# Mutating a minibinder against MraZ

The target was the bacterial transcriptional regulator MraZ.

Target sequence: MLIGEFRHNLDPKGRITIPSKFRDDLSVFVMTKGLDNCLFLYPKDQWEKIEDKLKELPMTNKAVRSFVRTFFSGAVDCVLDKQGRVLIAENLRDYASLEDKCVIIGLSNRAEVWSEDNWNKYNEEEALSYEELAEKMSELGI

Starting binder sequence: MSEEETKEIVPFIAKKTGLVSPEDAEIFAKMDIKQKVKALKIIKKRTSNPKKKKVAEVLISLLEEEIKKQQ

A model of the two together, with the target as the first chain:
């Protein structure tokens, strides 16, 4: 079950330990770039659902092609080692600013890996934006 | 793309990419097409993140094409 927040450090070789609670769902998974300078970890079955849905997009649309290229860029298949660790490639570590202290969170259909600094910034900014967005949606009668 | 396909894929992508939070995903999915466009334009305007802008743009494009077909 991908639920919870866990703190682990990146080791000197660029590996991170996946929380034991997540290992059944993340025995085989895809690691991708997230939207907020973090990494997304999709269980393989969830990734396959995403791939199938993206095939429905009209590839004649320029915005669609740009989105698909961006979304699949840097995606890699991953398997945990015997100690429940995964190597994070240097380009993905650079994208997410992963150097030492990391936060791993579960969001039901995916997990996310954040640097501790980026996670703290995200939570500060999101709290302010969430209230404003909720106000706008209320004005739309939602 | 058909109207049915658009109605399914837009909320799916918004949720799976993380453009909308898990808490907001149900609310977003229940919006009508014009409400979805307005919400996405708000997200696009508010964010400084170019990846979020790009996801919002593609979803807006799909929805606006569907609106044109209904005119």
């Amino acid at each position: 079950m991908l639920i919870g927040e866990f703190r682990h450090n990146l080791d000197p070789k660029g590996r991170i330990t996946i929380p034991s609670k997540f290992r059944d769902d993340l025995s085989v998974f895809v690691m991708t770039k997230g939207l907020d300078n973090c990494l997304f970890l999709y269980p393989k079955d969830q990734w396959e659902k995403i791939e199938d849905k993206l095939k429905e997009l009209p590839m004649t649309n320029k915005a669609v092609r740009s989105f698909v290229r961006t979304f699949f860029s840097g995606a890699v298949d991953c398997v945990l080692d015997k100690q429940g660790r995964v190597l994070i490639a240097e380009n993905l570590r650079d994208y997410a600013s992963l150097e030492d202290k990391c936060v791993i969170i579960g969001l039901s259909n995916r997990a996310e890996v954040w640097s501790e600094d980026n996670w703290n910034k995200y939570n500060e900014e999101e709290a302010l934006s969430y209230e404003e967005l909720a106000e706008k949606m209320s004005e739309l009668g939602i | 793309m058909s109207e049915e396909e658009t109605k399914e894929i837009v909320p799916f992508i918004a949720k799976k990419t993380g453009l909308v939070s898990p808490e907001d995903a149900e609310i977003f999915a229940k919006m009508d097409i014009k409400q979805k466009v307005k919400a996405l334009k708000i997200i696009k305007k508010r964010t400084s993140n170019p990846k979020k802008k790009k996801v919002a743009e593609v979803l807006i494009s799909l929805l606006e094409e569907e609106i044109k077909k209904q005119q």

Every structure described here, and every gain, loss or tie in binding, was a computational estimate rather than a measurement.

## Step 1: M1G + L19V

The starting binder served as the parent. Its loop residues M1 and L19 rested on target P58 and grazed target L35, respectively. The M1G + L19V variant was predicted to lose much of its affinity and was dropped. It could not be placed reliably on the target, so lost hydrophobic contact was only a possible cause.

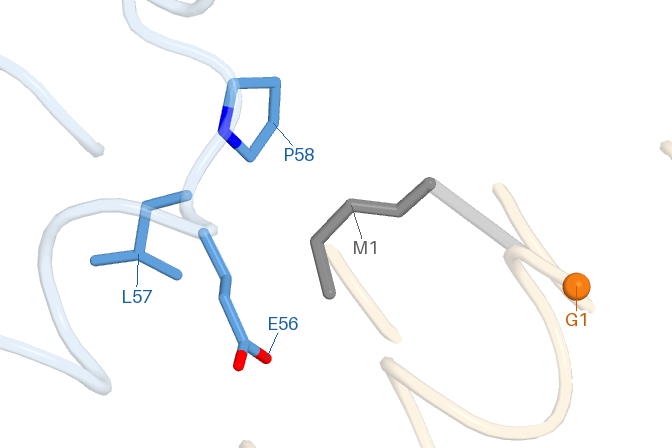
M1G near target E56, L57 and P58, overlaid on the parent's pose, with the old side chain gray, the new one orange and target residues blue. The close-ups each come from a single predicted structure, whose polar contacts are dashed; some don't hold up in repeat predictions, and the text doesn't count them.

## Step 2: T17Y + E65S

Binder T17, in helix 1, lay against target F67 and F71, while E65, in helix 4, hydrogen-bonded to target N61. The T17Y + E65S variant showed far poorer predicted binding and was discarded. No dependable pose emerged, but tyrosine may have been too bulky beside the two phenylalanines.

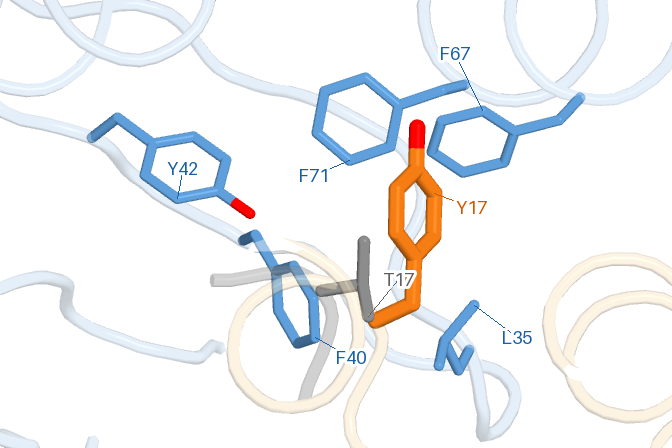
T17Y overlaid on the parent's pose, with target L35, F40, Y42, F67 and F71.

## Step 3: M1W + M31Y

Both binder methionines sat in loops, M1 against target P58 and M31 against target M137 and I142. Predicted affinity after M1W + M31Y stood below the parent's, and neither mutation was kept. The binding mode was uncertain; rigid rings may have fitted less well than flexible methionines.

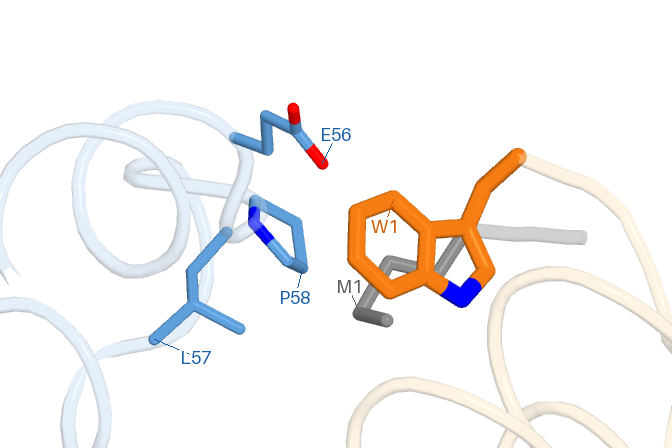
M1W with target E56, L57 and P58.

## Step 4: Q35M + I43V

In binder helix 3, Q35 hydrogen-bonded to the backbone of target L140 and leaned on I142, while binder I43 brushed target L133. The Q35M + I43V variant was predicted to lose affinity and was set aside. Methionine cannot replace glutamine's hydrogen bond and valine has less reach, but without a trustworthy pose the cause remained open.

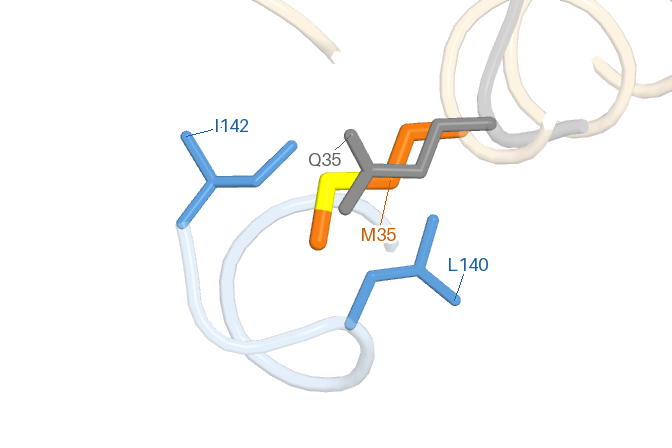
Q35M with target L140 and I142.

## Step 5: G18D + V58Y

Binder G18, in the loop after helix 1, made slight contact with target L35 and R110. Binder V58, in helix 4, nestled against target A63, V64 and F67. The G18D + V58Y variant showed much poorer computed binding, so the parent remained. Its placement was unresolved. Tyrosine may have crowded the valine's site, or the loop may have needed glycine's flexibility.

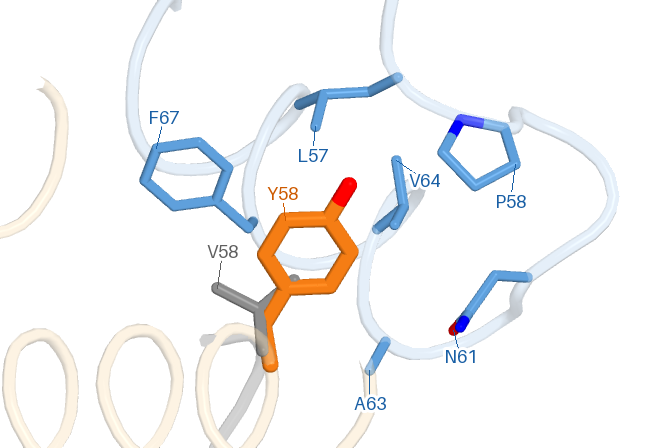
V58Y overlaid on the parent's pose, with target L57, P58, N61, A63, V64 and F67.

## Step 6: I27L + K51A

Binder I27, in helix 2, contacted target M137 and I142, and K51, in helix 4, lay along target L35 and Y95. Modelled affinity after I27L + K51A fell below the parent's, and the pair was rejected. No reliable complex was obtained. Lysine's long hydrocarbon stem can cover hydrophobic neighbours, a role alanine may have left unfilled.

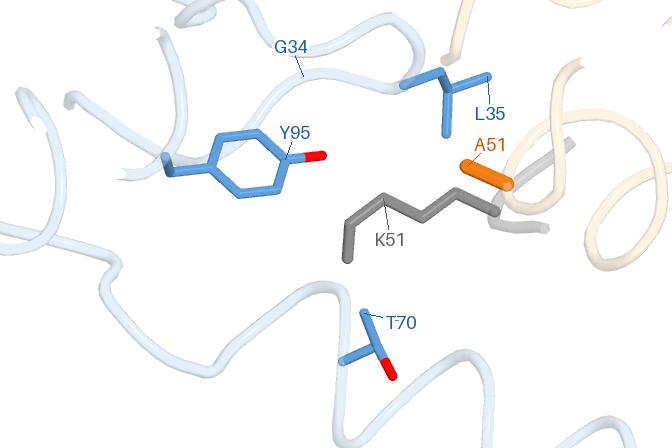
K51A with target G34, L35, T70 and Y95.

## Step 7: I27S + E65R

These mutations replaced binder I27, against target M137 and I142, and binder E65, the hydrogen-bond partner of target N61. The I27S + E65R variant was expected to lose affinity and was not retained. Its pose was again uncertain, although small, polar serine seemed a poor match for two hydrophobic partners.

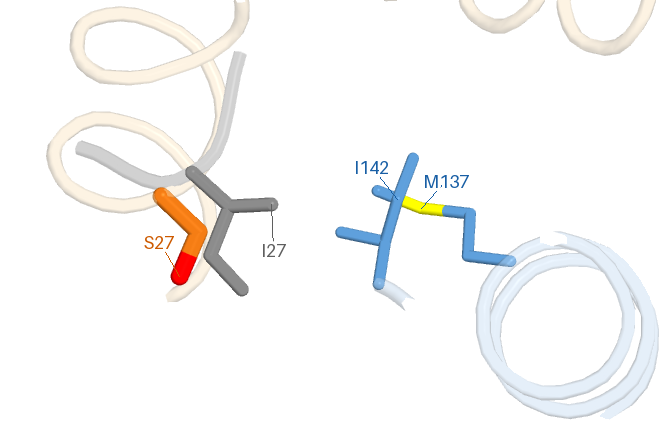
I27S with target M137 and I142.

## Step 8: M1F + K15R

Binder M1 touched target P58, and K15, in helix 1, made a backbone hydrogen bond to target R110. The M1F + K15R variant showed poorer predicted binding, leaving the parent in place. With no credible pose, there were no contacts to explain the decline.

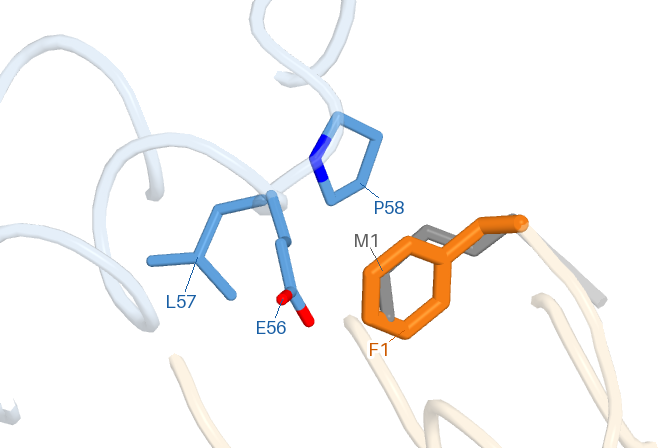
M1F with target E56, L57 and P58.

## Step 9: K16N + K52R

Binder K16, in helix 1, made backbone hydrogen bonds to target Y42 and R110, also bonded to Q46, and lay against I50. Binder K52, in helix 4, rested on target L35 and formed a salt bridge with D36. Predicted affinity after K16N + K52R stood above the parent's, and this variant became the parent.

Binder N16 gave up the bond to target R110 but gained one to N109, keeping its other partners. Binder R52 preserved the lysine's contacts, and P22 settled onto target L107. Asparagine's amide both donates and accepts hydrogen bonds, which plausibly suited this polar site, though arginine may also have contributed.

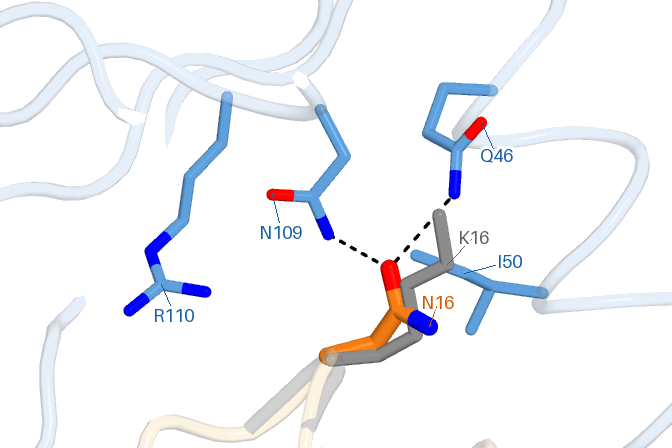
K16N with target Q46, I50, N109 and R110.

## Step 10: M1A + N16S

Binder M1 now lay against target L57 and P58, while N16 hydrogen-bonded to target Y42, Q46 and N109. The M1A + N16S variant was predicted to lose affinity sharply and was dropped.

Binder A1 had no lasting contact, and S16 lost target Q46 and N109. Binder V58 and S61 also let go of target V64 and N61, respectively. New contacts with target E56 and E126 apparently did not compensate for the shortened side chains.

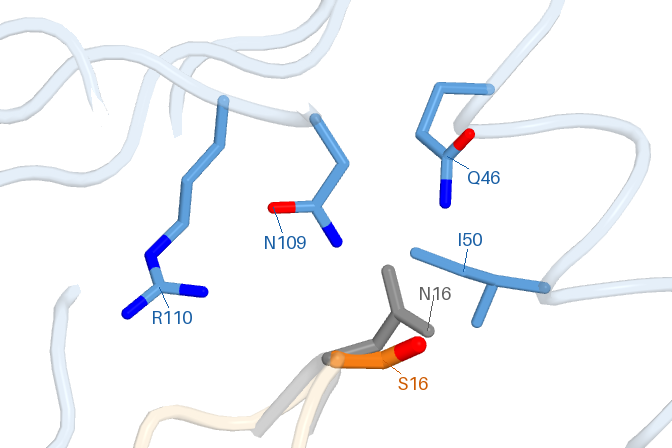
N16S with target Q46, I50, N109 and R110.

## Step 11: N16S + G18A

Binder N16 linked target Q46 and N109, while G18 skimmed target L35 and R110. The N16S + G18A variant showed far poorer modelled binding and was discarded.

Binder A18 gained a backbone hydrogen bond to target Y130, but S16 again lost both amide partners, and binder E65 lost target N61. Two large declines sharing N16S suggested that serine was too short to span this site, although it was never tested alone.

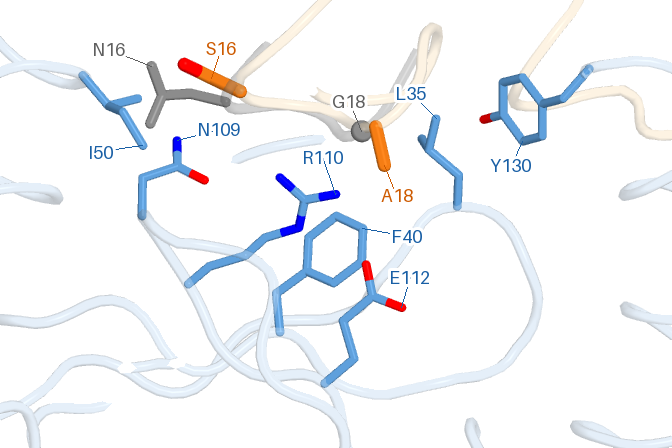
N16S + G18A with target L35, F40, I50, N109, R110, E112 and Y130.

## Step 12: E5D + T17R

In binder helix 1, E5 sat near the like-charged target E56, and T17 lay against target F67 and F71. Computed affinity after E5D + T17R stood below the parent's, so neither was adopted.

Binder D5 only grazed target P58, while R17 contacted target L35, F67 and T70 but not F71. Despite some gains elsewhere, binder I13 lost target L54 and L57, and N16 lost target Q46. Accommodating a long, charged residue may have shifted helix 1.

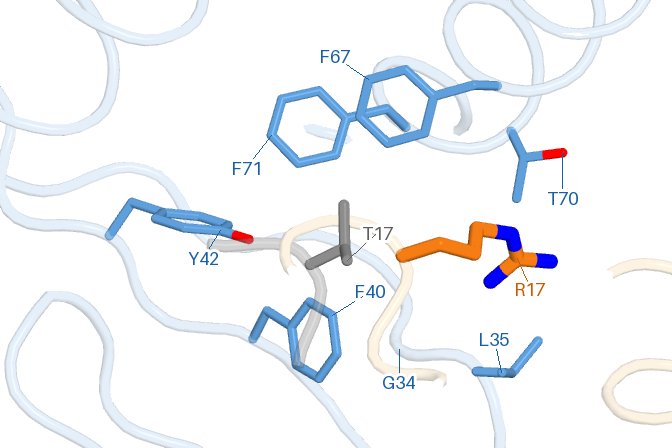
T17R with target G34, L35, F40, Y42, F67, T70 and F71.

## Step 13: D24K + S61V

Binder D24, in helix 2, hydrogen-bonded to target Y130, and S61, in helix 4, to target N61. The D24K + S61V variant was predicted to gain affinity and became the parent.

Both bonds disappeared: binder K24 lay against target Y130, and V61 only brushed target N61. Exposed hydrogen bonds compete with water and may have been worth little, whereas lysine's stem can cover an aromatic ring. Which mutation helped was unresolved.

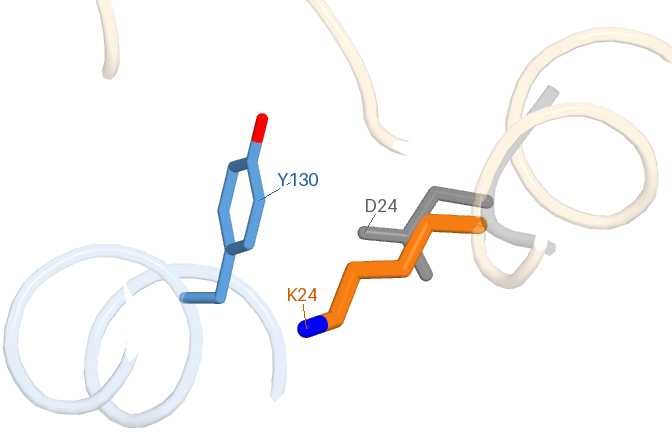
D24K with target Y130.

## Step 14: I27V + Q35L

In this parent, binder I27 only lightly touched target M137 and I142, as Q35 did target L140 and I142. The I27V + Q35L variant showed essentially unchanged predicted binding, and the parent was retained. Binder V27 lost steady contact, while L35 of the binder settled against target L140 and I142. The loss and gain may have cancelled.

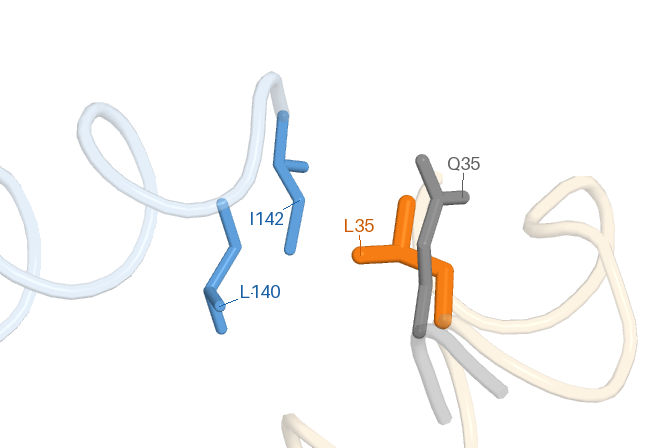
Q35L with target L140 and I142.

## Step 15: E5N + F12I

Binder E5 lay near target E56, and F12, also in helix 1, covered target K49, I50 and K53. Predicted affinity after E5N + F12I stood far below the parent's, and the pair was rejected.

Binder N5 removed the like-charge pairing, but I12 reached only target K53, and N16 lost its bond to target Q46. The broad ring probably mattered more than the relieved repulsion.

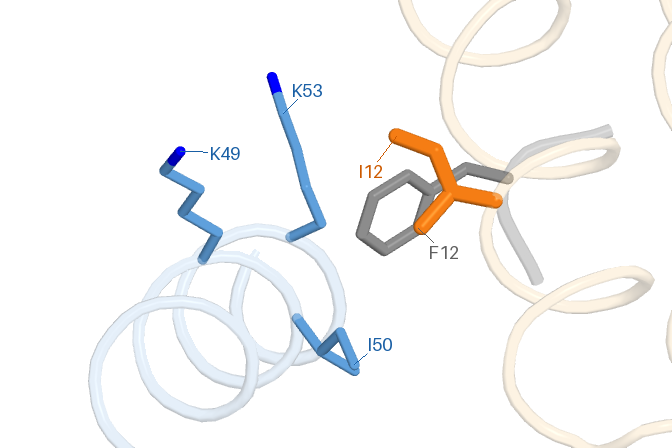
F12I with target K49, I50 and K53.

## Step 16: K15D + I27M

Binder K15 made a backbone hydrogen bond to target R110, and I27 grazed target M137 and I142. The K15D + I27M variant was predicted to gain affinity and became the parent.

Binder D15 kept the backbone bond and added a bond to target N109. Binder M27 settled onto target I142, although M31 lost target M137. A negative charge near the arginine and methionine's longer reach could each have helped.

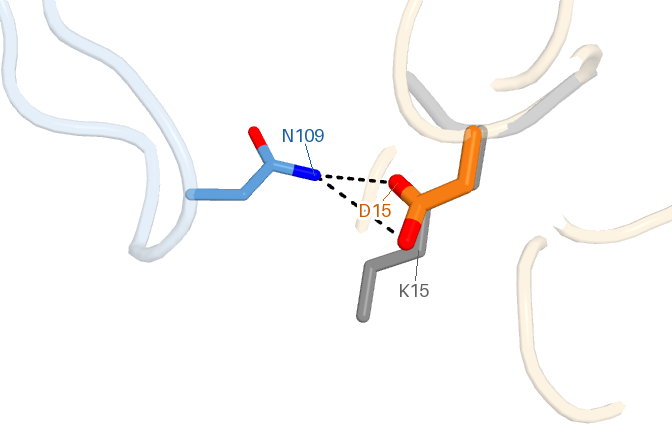
K15D with target N109.

## Step 17: K51Y + V55L

In binder helix 4, K51 lay along target L35 and Y95, and V55 against target F67. The K51Y + V55L variant showed much poorer computed binding and was dropped.

Binder Y51 left target Y95, spread across K33, G34, L35, F67, T70 and F71, and hydrogen-bonded to the F71 backbone. Binder L55 touched target L35 and F67. However, binder I13 lost target F67 and D15 lost target N109, suggesting that the added bulk displaced helix 1.

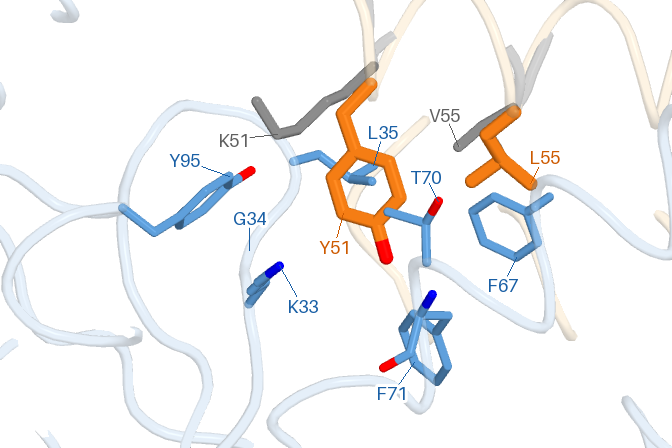
K51Y + V55L with target K33, G34, L35, F67, T70, F71 and Y95.

## Step 18: E23R + K34Y

Neither binder E23, in helix 2, nor K34, in helix 3, touched the target consistently. Modelled affinity after E23R + K34Y stood roughly level with the parent's, and the parent stayed.

Binder R23 brushed target Y130, and Y34 remained unengaged, so both positions seemed peripheral. Other shifts, including a new salt bridge from binder K24 to target E126 and binder K51's release of target L35, brought no clear net benefit.

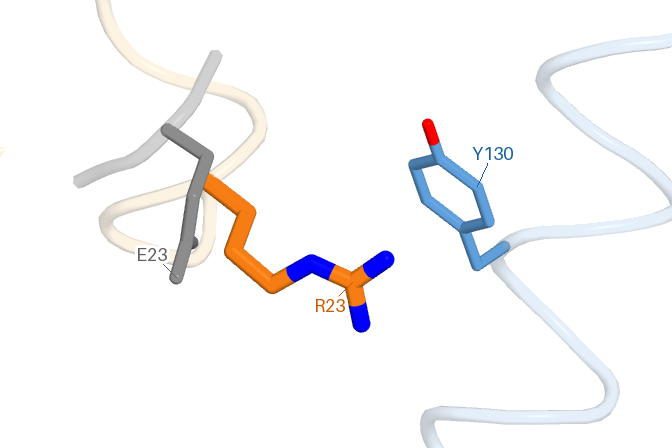
E23R with target Y130.

## Step 19: D15Q + L62I

Binder D15 hydrogen-bonded to target N109 and, through the backbone, R110. Binder L62, in helix 4, rested on target L57 and P58. The D15Q + L62I variant was predicted to lose affinity and was not kept.

Binder Q15 retained only the backbone bond, and I62 merely grazed target L57. These losses probably outweighed new contacts with target M137 and F67.

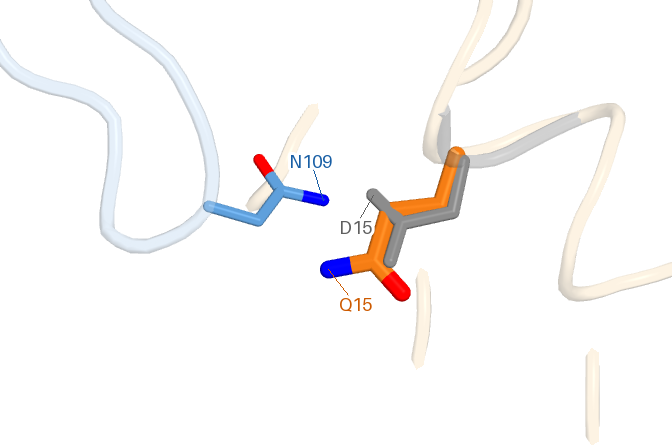
D15Q with target N109.

## The final design

The best design was the parent from step 16, carrying K15D + K16N + D24K + I27M + K52R + S61V. Its modelled interface was confident, and its predicted binding was far better than the starting binder's.

Final binder sequence: MSEEETKEIVPFIADNTGLVSPEKAEMFAKMDIKQKVKALKIIKKRTSNPKRKKVAEVLIVLLEEEIKKQQ

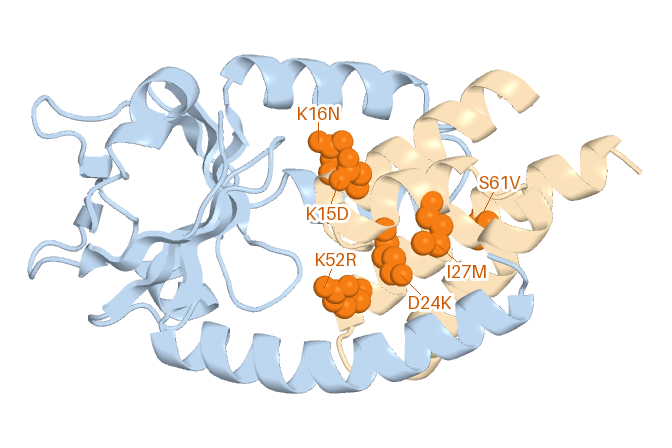
The final complex, with the target pale blue, the binder pale orange and the side chains changed from the start as orange spheres.

## What the predictions favored

Because mutations came in pairs, preferences at single positions remained inferences. The predictions favored a closely fitted hydrophobic core: binder F12's ring over target K49, I50 and K53, with compact binder T17, V55 and V58 alongside I13 around target F67. Binder M1 and L62 covered target L57 and P58.

Beside this core, they favored binder D15 and N16, short polar residues able to reach target N109 and, for N16, Q46. Long side chains suited the remaining patches: binder K51 and R52 along target L35, with R52's positive charge at target D36, binder K24 on target Y130, and binder M27 on target I142.

The predictions argued against bulkier residues at binder positions 17, 51, 55 and 58, against trimming F12 or N16, and against replacing M1. Extra contacts brought no predicted benefit when helix 1 lost its own hold on the target.